# Side-chain changes in a minibinder for a Streptomyces CdiI domain

A phenylalanine on a strand of the target lay directly beneath the binder's second helix, amid a mostly nonpolar surface bordered by acidic residues. The target was a CdiI C-terminal domain-containing protein from Streptomyces, possibly a single domain of it, and the binder was a helical minibinder of 66 residues. All structures and changes in binding described here were computed, and none was measured.

Target sequence: MPSKAVGRIRIGEFTETFLMDLSFWTVDDYRRSWDGALRKLEEAENSTSCLIASITDPAASNFISCWPMYRDGEEVYVQNSIIFLDELHERFNPQEPGRYVEARSSVDEDGNRISEWSTSTSQVRRFRASAWGR

Starting binder sequence: MKEFKNEKEMIKYAEKLKKEIEKSKDKKLKEKFEELFEMLRTWHIVSPASQRMIRIMEKLVRKAKK

In silico complex, binder last:
Amino acid sequence: MPSKAVGRIRIGEFTETFLMDLSFWTVDDYRRSWDGALRKLEEAENSTSCLIASITDPAASNFISCWPMYRDGEEVYVQNSIIFLDELHERFNPQEPGRYVEARSSVDEDGNRISEWSTSTSQVRRFRASAWGR
Amino acid sequence: MKEFKNEKEMIKYAEKLKKEIEKSKDKKLKEKFEELFEMLRTWHIVSPASQRMIRIMEKLVRKAKK
Repeated sequence: MPSKAVGRIRIGEFTETFLMDLSFWTVDDYRRSWDGALRKLEEAENSTSCLIASITDPAASNFISCWPMYRDGEEVYVQNSIIFLDELHERFNPQEPGRYVEARSSVDEDGNRISEWSTSTSQVRRFRASAWGR
Repeated sequence: MKEFKNEKEMIKYAEKLKKEIEKSKDKKLKEKFEELFEMLRTWHIVSPASQRMIRIMEKLVRKAKK
């Protein structure tokens, strides 16, 4: 039976507890994906990336859950989202999840506020350093 | 924005949305909704993640009514 685990993530003021599906990816797979996404975010001053919070086999699922991350200089904004796989123009590539996130908006199409955290590139760097220090 | 005092209120609201989308003939929209609903029920903690899931469920219902 595939299992799930409660995960916790904190990057400065961004923090969330979430349910991680382990039927497709191991915990180490998630950590490697996160590190790759955060490295890309650090490489460009104005960029978008995405942390996958939970993923099942993309060939057999409707969506993945994720945290889009929007870098603007030293600021990094983080939101919570779902990527519907049938809405993509290509097969979902888990190695480049940032390709599939929408442009940053503070409101959805109905005018409701989208929950958002603010953190920083220095906190991203600290998070990555702690993962490597093991 | 709809705010929930507790998990039971959130799930009750999601069940209301489920009844609405079940009226639709669009199989894909219903499949998307059902998978998201099961994720919400499994986690069912009021949080930014669950609130976002609810907003997306509302969006799916609106698409089904078009």

That phenylalanine was target F63. Binder helix 2 ran from the target's acidic D86 and E87, across F63, to L19. Helix 3 reached target E16, I82, F84 and the loop around D110. Each mutant was made from the running best and compared with it. Every change named below is in the binder.

## M1->W + L60->F

M1->W + L60->F came out behind in the prediction. Binder M1, at the N-terminus, had rested against target R113, whereas tryptophan only grazed R113 and S115. In helix 3, phenylalanine met target F84 as leucine had, but nearby binder K63 lost its salt bridge to target E87. The extra bulk seemed to buy little, and the pair was dropped.

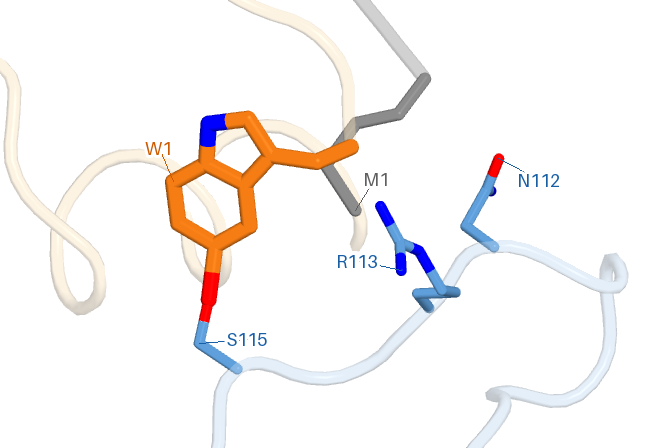
M1->W near target N112, R113 and S115, with the old side chain in gray, the new one in orange and target residues in blue. Each close-up shows one of several predicted models, with close polar atoms joined by dashes; the text goes by what most predictions agree on, which may be fewer bonds.

## R52->K

R52->K left predicted binding about the same. In helix 3, arginine had touched target N80 and I114, and the shorter lysine kept the positive charge but reached only N80. The I114 contact appeared to be worth little. The starting design remained the running best.

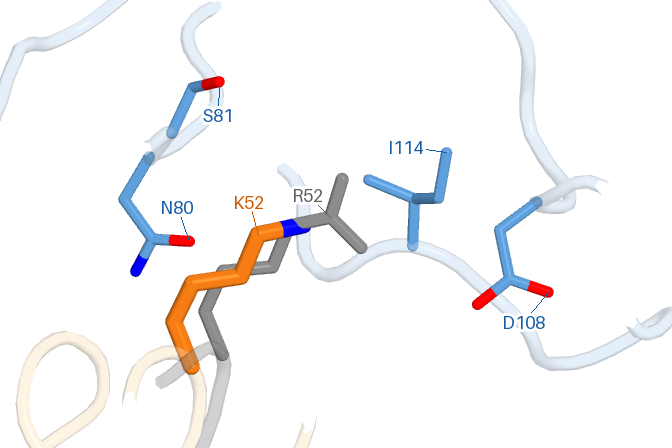
R52->K with target N80, S81, D108 and I114.

## K32->R + R62->K

K32->R + R62->K was predicted to destabilize the complex greatly and was discarded. Binder K32, in helix 2, had lain against target N62 and F84 while pairing with D86 and E87. Arginine kept the salt bridges but left N62, and lysine at binder position 62 in helix 3 still paired with target D110.

Elsewhere, binder K28 lost target D86, E35 lost its hydrogen bond to the target N62 backbone, and L60 lost F84. Preserving charge had not preserved the surrounding fit, though neither change could be blamed alone.

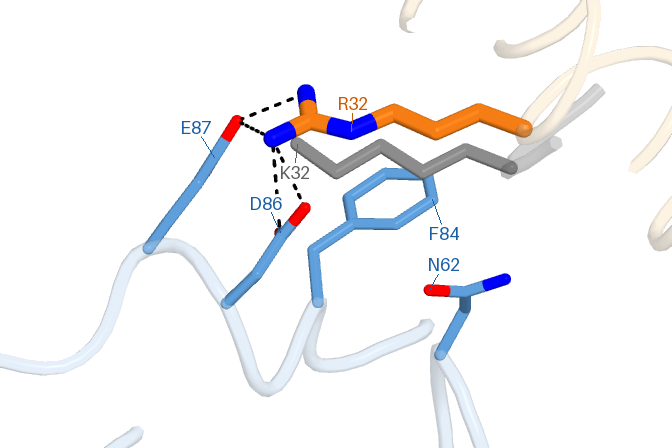
K32->R with target N62, F84, D86 and E87.

## T42->E + V46->I

With T42->E + V46->I, the design came out ahead in the prediction. Threonine in helix 2 had touched target L19, while the longer, negatively charged glutamate reached target K4 and formed a salt bridge. Position 46, in a binder loop, had no lasting target contact as either valine or isoleucine. The charge pair was the likelier explanation, but it was not tested alone. Both changes entered the running best.

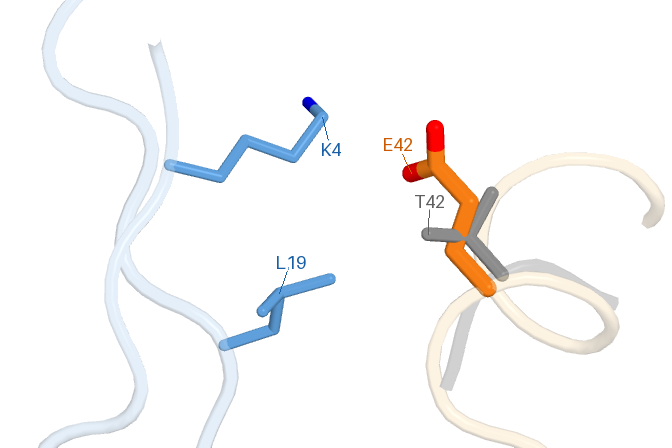
T42->E with target K4 and L19.

## E15->K

The prediction was essentially unmoved by E15->K. This helix 1 position made no persistent contact with the target with either side chain, which probably explained why reversing its charge mattered so little. E15 was retained.

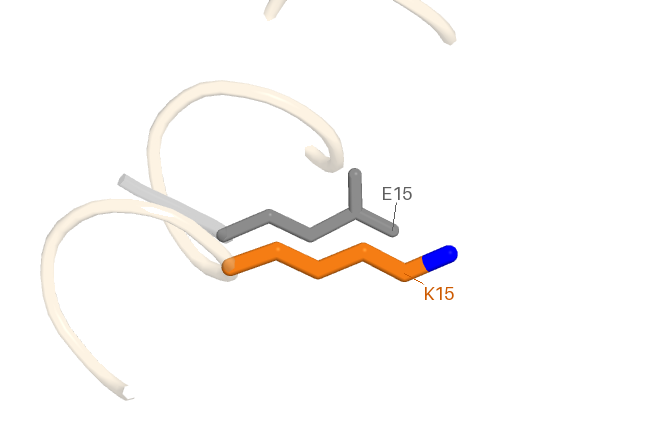
E15->K, with no target residue close enough to be drawn.

## A49->Q

A49->Q made no clear difference to predicted binding. Alanine in helix 3 had hydrogen-bonded through its backbone to target E16. Glutamine kept that bond and added one to the target L19 backbone, while binder P48 came against E16. The new bond may only have repaid the cost of taking a polar group out of water. The change was not adopted at this point.

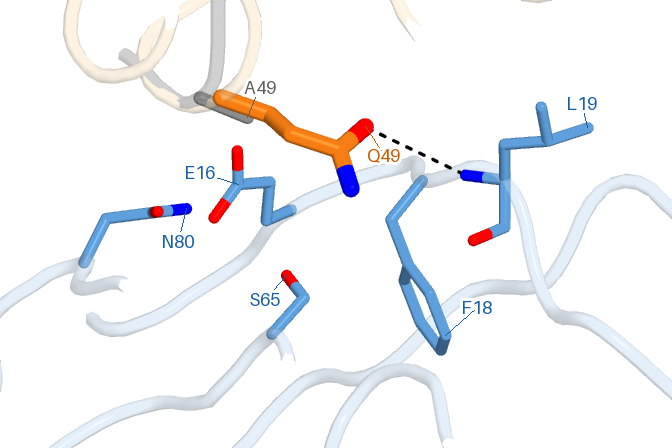
A49->Q with target E16, F18, L19, S65 and N80.

## K32->R + P48->G

K32->R + P48->G fell far behind in the prediction and was set aside. Binder K32 had paired with target D86 and E87, and P48, at the start of helix 3, had leaned on target W117. The mutant could not be placed reliably on the target, so its contacts offered no explanation. Replacing rigid proline with flexible glycine may have loosened the helix, but K32->R had also appeared in an earlier large loss.

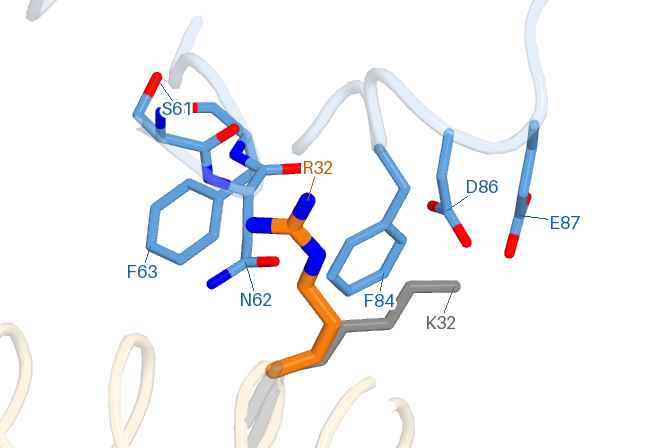
K32->R, with the mutant laid onto the earlier design's pose, beside target S61, N62, F63, F84, D86 and E87.

## E35->H + M39->E

A large destabilization was predicted for E35->H + M39->E, both in helix 2. Histidine still hydrogen-bonded to target N62 but lacked glutamate's bond to its backbone. Glutamate at 39 touched target F63, as methionine had, and gained a salt bridge to K4. Binder K28 lost a hydrogen bond to target N62, and L60 lost F84.

Placing a carboxylate against an aromatic ring may have cost more than the salt bridge returned. Neither change was kept.

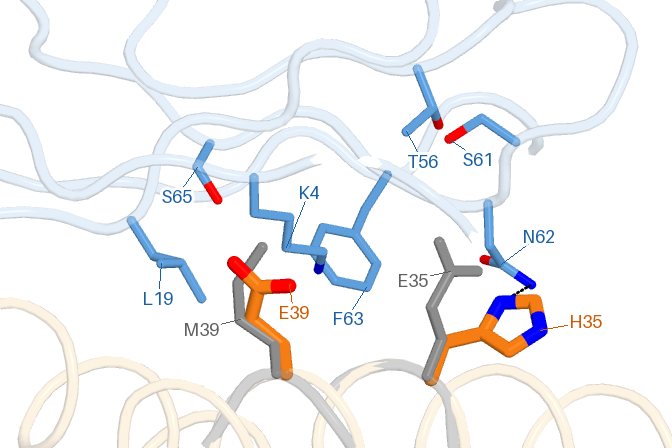
E35->H + M39->E with target K4, L19, T56, S61, N62, F63 and S65.

## M39->F + A49->Q

M39->F + A49->Q was predicted to stabilize the complex. Where methionine had touched only target F63, phenylalanine also met K4, L19 and S54. Glutamine at 49 kept the backbone bond to target E16, lay against F18, and hydrogen-bonded to S65 and the L19 backbone. Binder E35, L36 and P48 gained contact with target S61, F84 and E16, respectively.

Because A49->Q alone had been neutral on the same design, the gain seemed to need the broad nonpolar ring at 39, possibly working with the glutamine. This mutant became the running best.

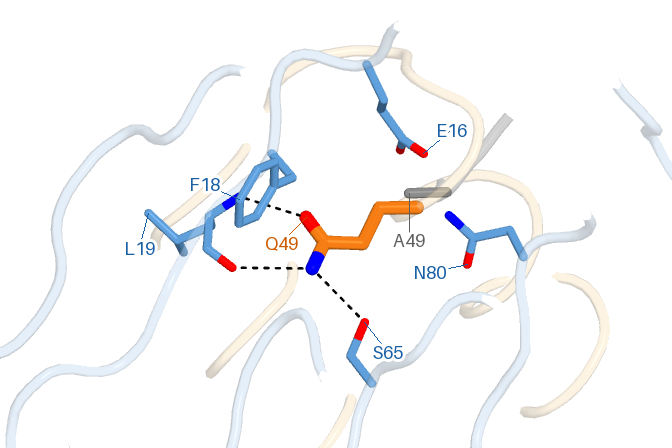
A49->Q with target E16, F18, L19, S65 and N80.

## K28->Y + W43->R

K28->Y + W43->R, both in helix 2, came out behind in the prediction. Tryptophan had covered target V6, T17, F18 and L19. Arginine kept only L19 of these and hydrogen-bonded to the K4 backbone. Tyrosine at 28 exchanged lysine's hydrogen bond to target N62 for one to D86. Binder K32 and E35 also loosened their hold on N62, and R52 left target N80.

Uncovering the largely nonpolar patch under the tryptophan was a plausible cost, though it was not isolated. The running best stood.

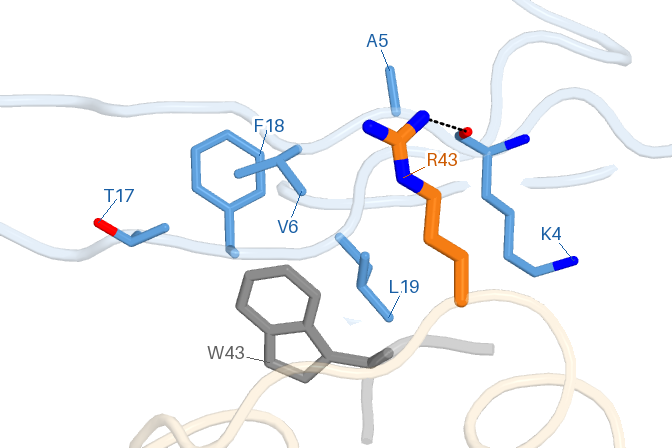
W43->R with target K4, A5, V6, T17, F18 and L19.

## K32->S + M53->L

The complex was predicted to be less stable with K32->S + M53->L. Serine hydrogen-bonded to target N62 and still touched F84, but being short and neutral, it gave up the salt bridges to D86 and E87. In helix 3, methionine had spanned target F63 and I82, whereas branched leucine reached only I82. Binder K59 also lost target E109. Either change could have contributed, and both were dropped.

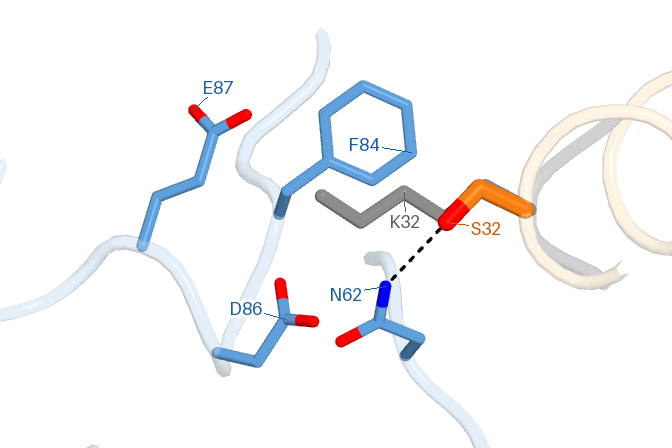
K32->S with target N62, F84, D86 and E87.

## F39->H + R52->S

F39->H + R52->S finished roughly level in the prediction. Histidine kept a ring against target L19 and F63 and hydrogen-bonded to the L19 backbone, but lost K4 and S54. Serine at 52 added hydrogen bonds to target N80, including its backbone. Binder M1 and P48 gained contact with target N112 and N80, respectively, while Q49 lost F18. New polar contacts may have offset the reduced packing, and the running best was unchanged.

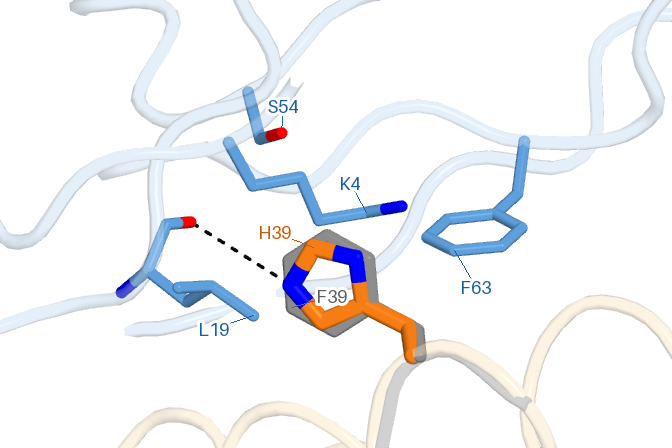
F39->H with target K4, L19, S54 and F63.

## K32->W + E35->H

K32->W + E35->H was predicted to destabilize the complex and was not kept. Tryptophan lay across target N62, F84, D86 and E87 and hydrogen-bonded to D86, but could not replace lysine's salt bridges. Histidine at 35 retained the hydrogen bonds to target N62 with less packing against it, and binder L60 lost target F84. Covering the acidic patch seemed a poor substitute for matching its charge, although histidine may have shared the cost.

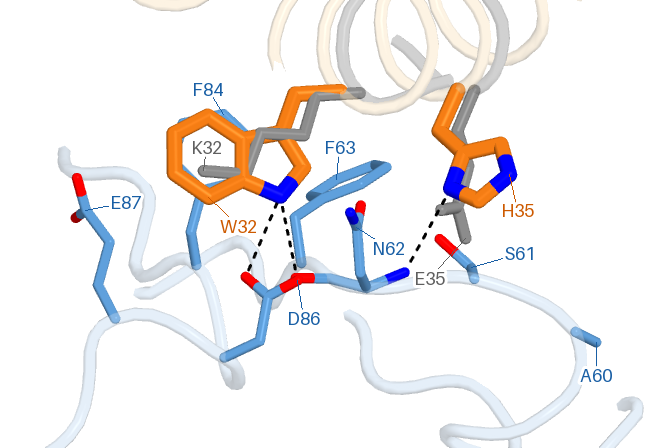
K32->W + E35->H with target A60, S61, N62, F63, F84, D86 and E87.

## K28->Q + F39->Y

The prediction put K28->Q + F39->Y behind the running best, which stayed in place. Glutamine hydrogen-bonded to target D86 but gave up lysine's charge and its bond to N62. Tyrosine kept target L19, S54 and F63, added a hydrogen bond to the L19 backbone, and lost K4. Binder L60 again left target F84. Histidine had made a similar backbone bond in a level mutant, so the bond itself was unlikely to be the problem. Tyrosine's extra length or the lost charge might have been.

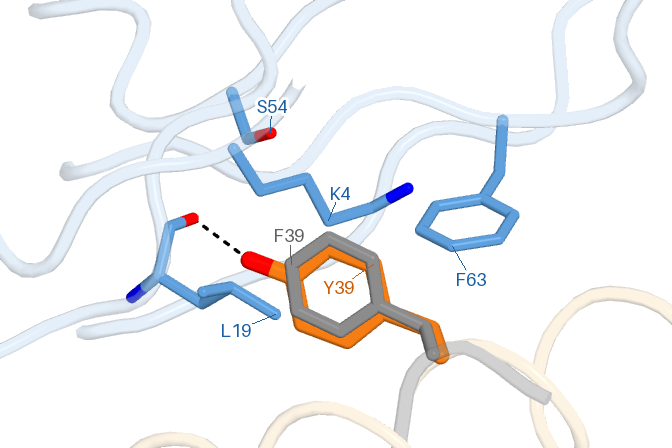
F39->Y with target K4, L19, S54 and F63.

## K32->F + S47->L

K32->F + S47->L came out far behind in the prediction and was discarded. The binder took up a different pose, with phenylalanine against target F63 and I82, away from lysine's partners D86 and E87. Serine 47, in the loop before helix 3, had just brushed target E16 and T17, and leucine made no lasting contact. The lysine's salt bridges may have helped fix the binder's orientation, though the loop change could also have shifted it.

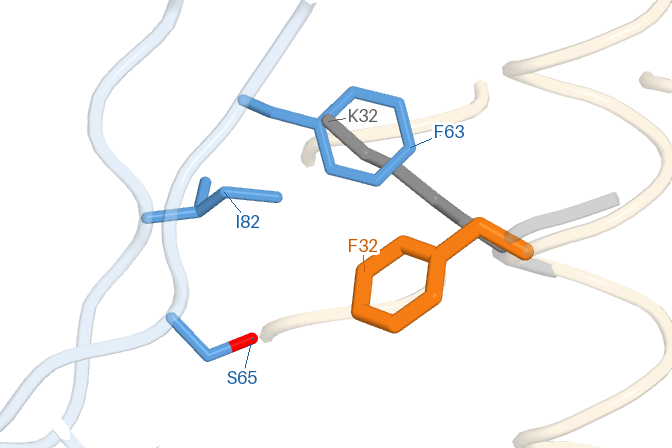
K32->F, with the old binder laid onto the new pose, beside target F63, S65 and I82.

## I56->T

I56->T came out ahead in the prediction and was carried into the running best. In helix 3, threonine touched target I82 and F84 just as isoleucine had, so the contacts did not explain the gain. Threonine is similarly branched but smaller and more polar, and it may have let the helix settle more comfortably.

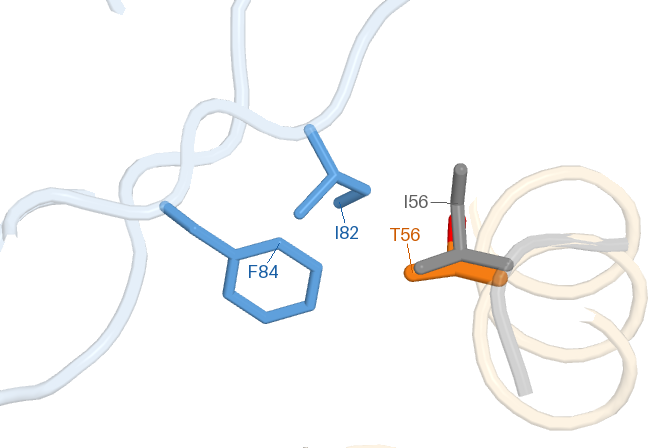
I56->T with target I82 and F84.

## P48->M

On its own, P48->M was predicted to destabilize the complex. Methionine kept proline's contacts with target E16 and W117 and added a backbone hydrogen bond to E16. However, binder E42 lost a contact with target L19, and R52 traded the salt bridge it now made with target D108 for a bond to the N80 backbone. Proline's rigid ring may have held the start of helix 3 in a favorable position, and it was retained.

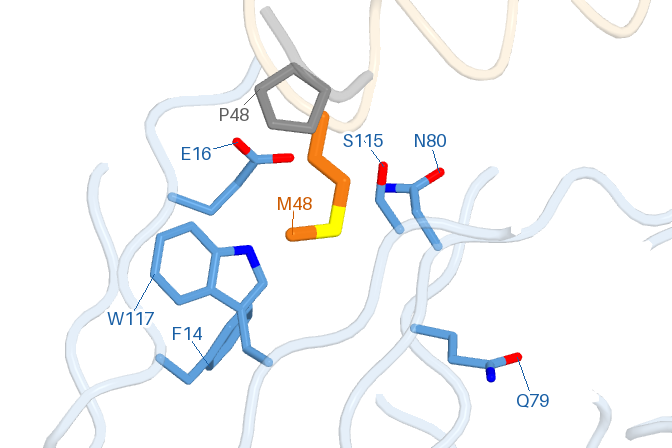
P48->M with target F14, E16, Q79, N80, S115 and W117.

## F39->A + R52->A

F39->A + R52->A trailed the running best in the prediction and was dropped. Alanine at 39 scarcely reached target F63 and left K4, L19 and S54. Alanine at 52 kept target N80 but lost S81 and the D108 salt bridge. Binder M53 also came away from target F63 and I82, while R55 shifted from N112 toward N80, D108 and I114. Since position 52 had varied in level mutants, losing the ring at 39 seemed the likelier cause.

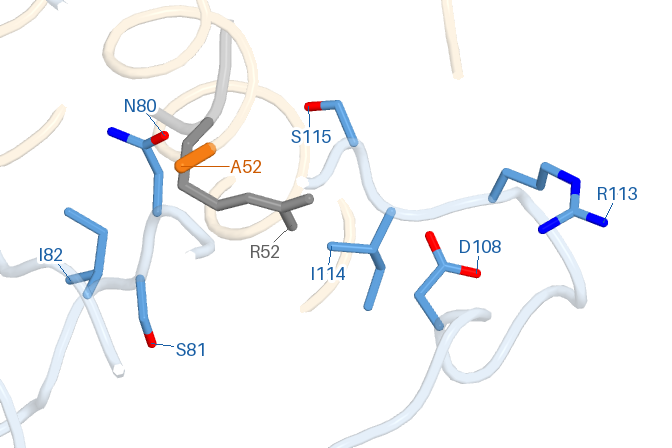
R52->A with target N80, S81, I82, D108, R113, I114 and S115.

## The overall best design

The best design carried M39->F + T42->E + V46->I + A49->Q + I56->T. It came out far ahead of the start in the prediction, with a confidently modelled interface.

Final binder sequence: MKEFKNEKEMIKYAEKLKKEIEKSKDKKLKEKFEELFEFLREWHIISPQSQRMIRTMEKLVRKAKK

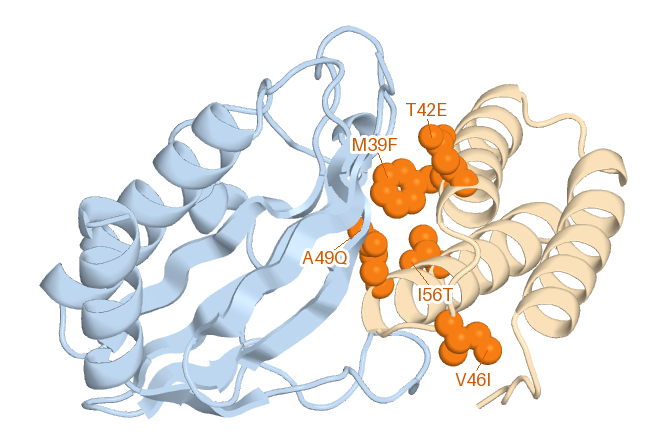
The whole final complex, with the target in pale blue, the binder in pale orange and side chains that differ from the start as orange spheres.

## What the predictions favor against this target

The predictions favored a nonpolar center. Binder F39 filled the space by target L19 and F63, and W43 covered V6 and T17 through L19. Binder L36, M53 and L60 lined the target's F63, I82 and F84 surface, where position 56 did better with threonine than isoleucine. Helix 3 preferred proline to methionine at 48, and Q49 supplied hydrogen bonds, though it gave no gain alone.

Around that center, the predictions favored matched charges: binder K32 with target D86 and E87, E42 with K4, R62 with D110, and K63 with E87. Binder K28 and E35 held target N62 through hydrogen bonds. Position 52 tolerated lysine, and position 15 tolerated a charge reversal.

The predictions argued against replacing K32, even with arginine, and against giving up K28, E35 or W43. They also disfavored glutamate, alanine or tyrosine at 39. All these cautions came from paired changes, so the blame on any one position remains an inference. An added hydrogen bond or salt bridge was often not enough when neighboring contacts were lost.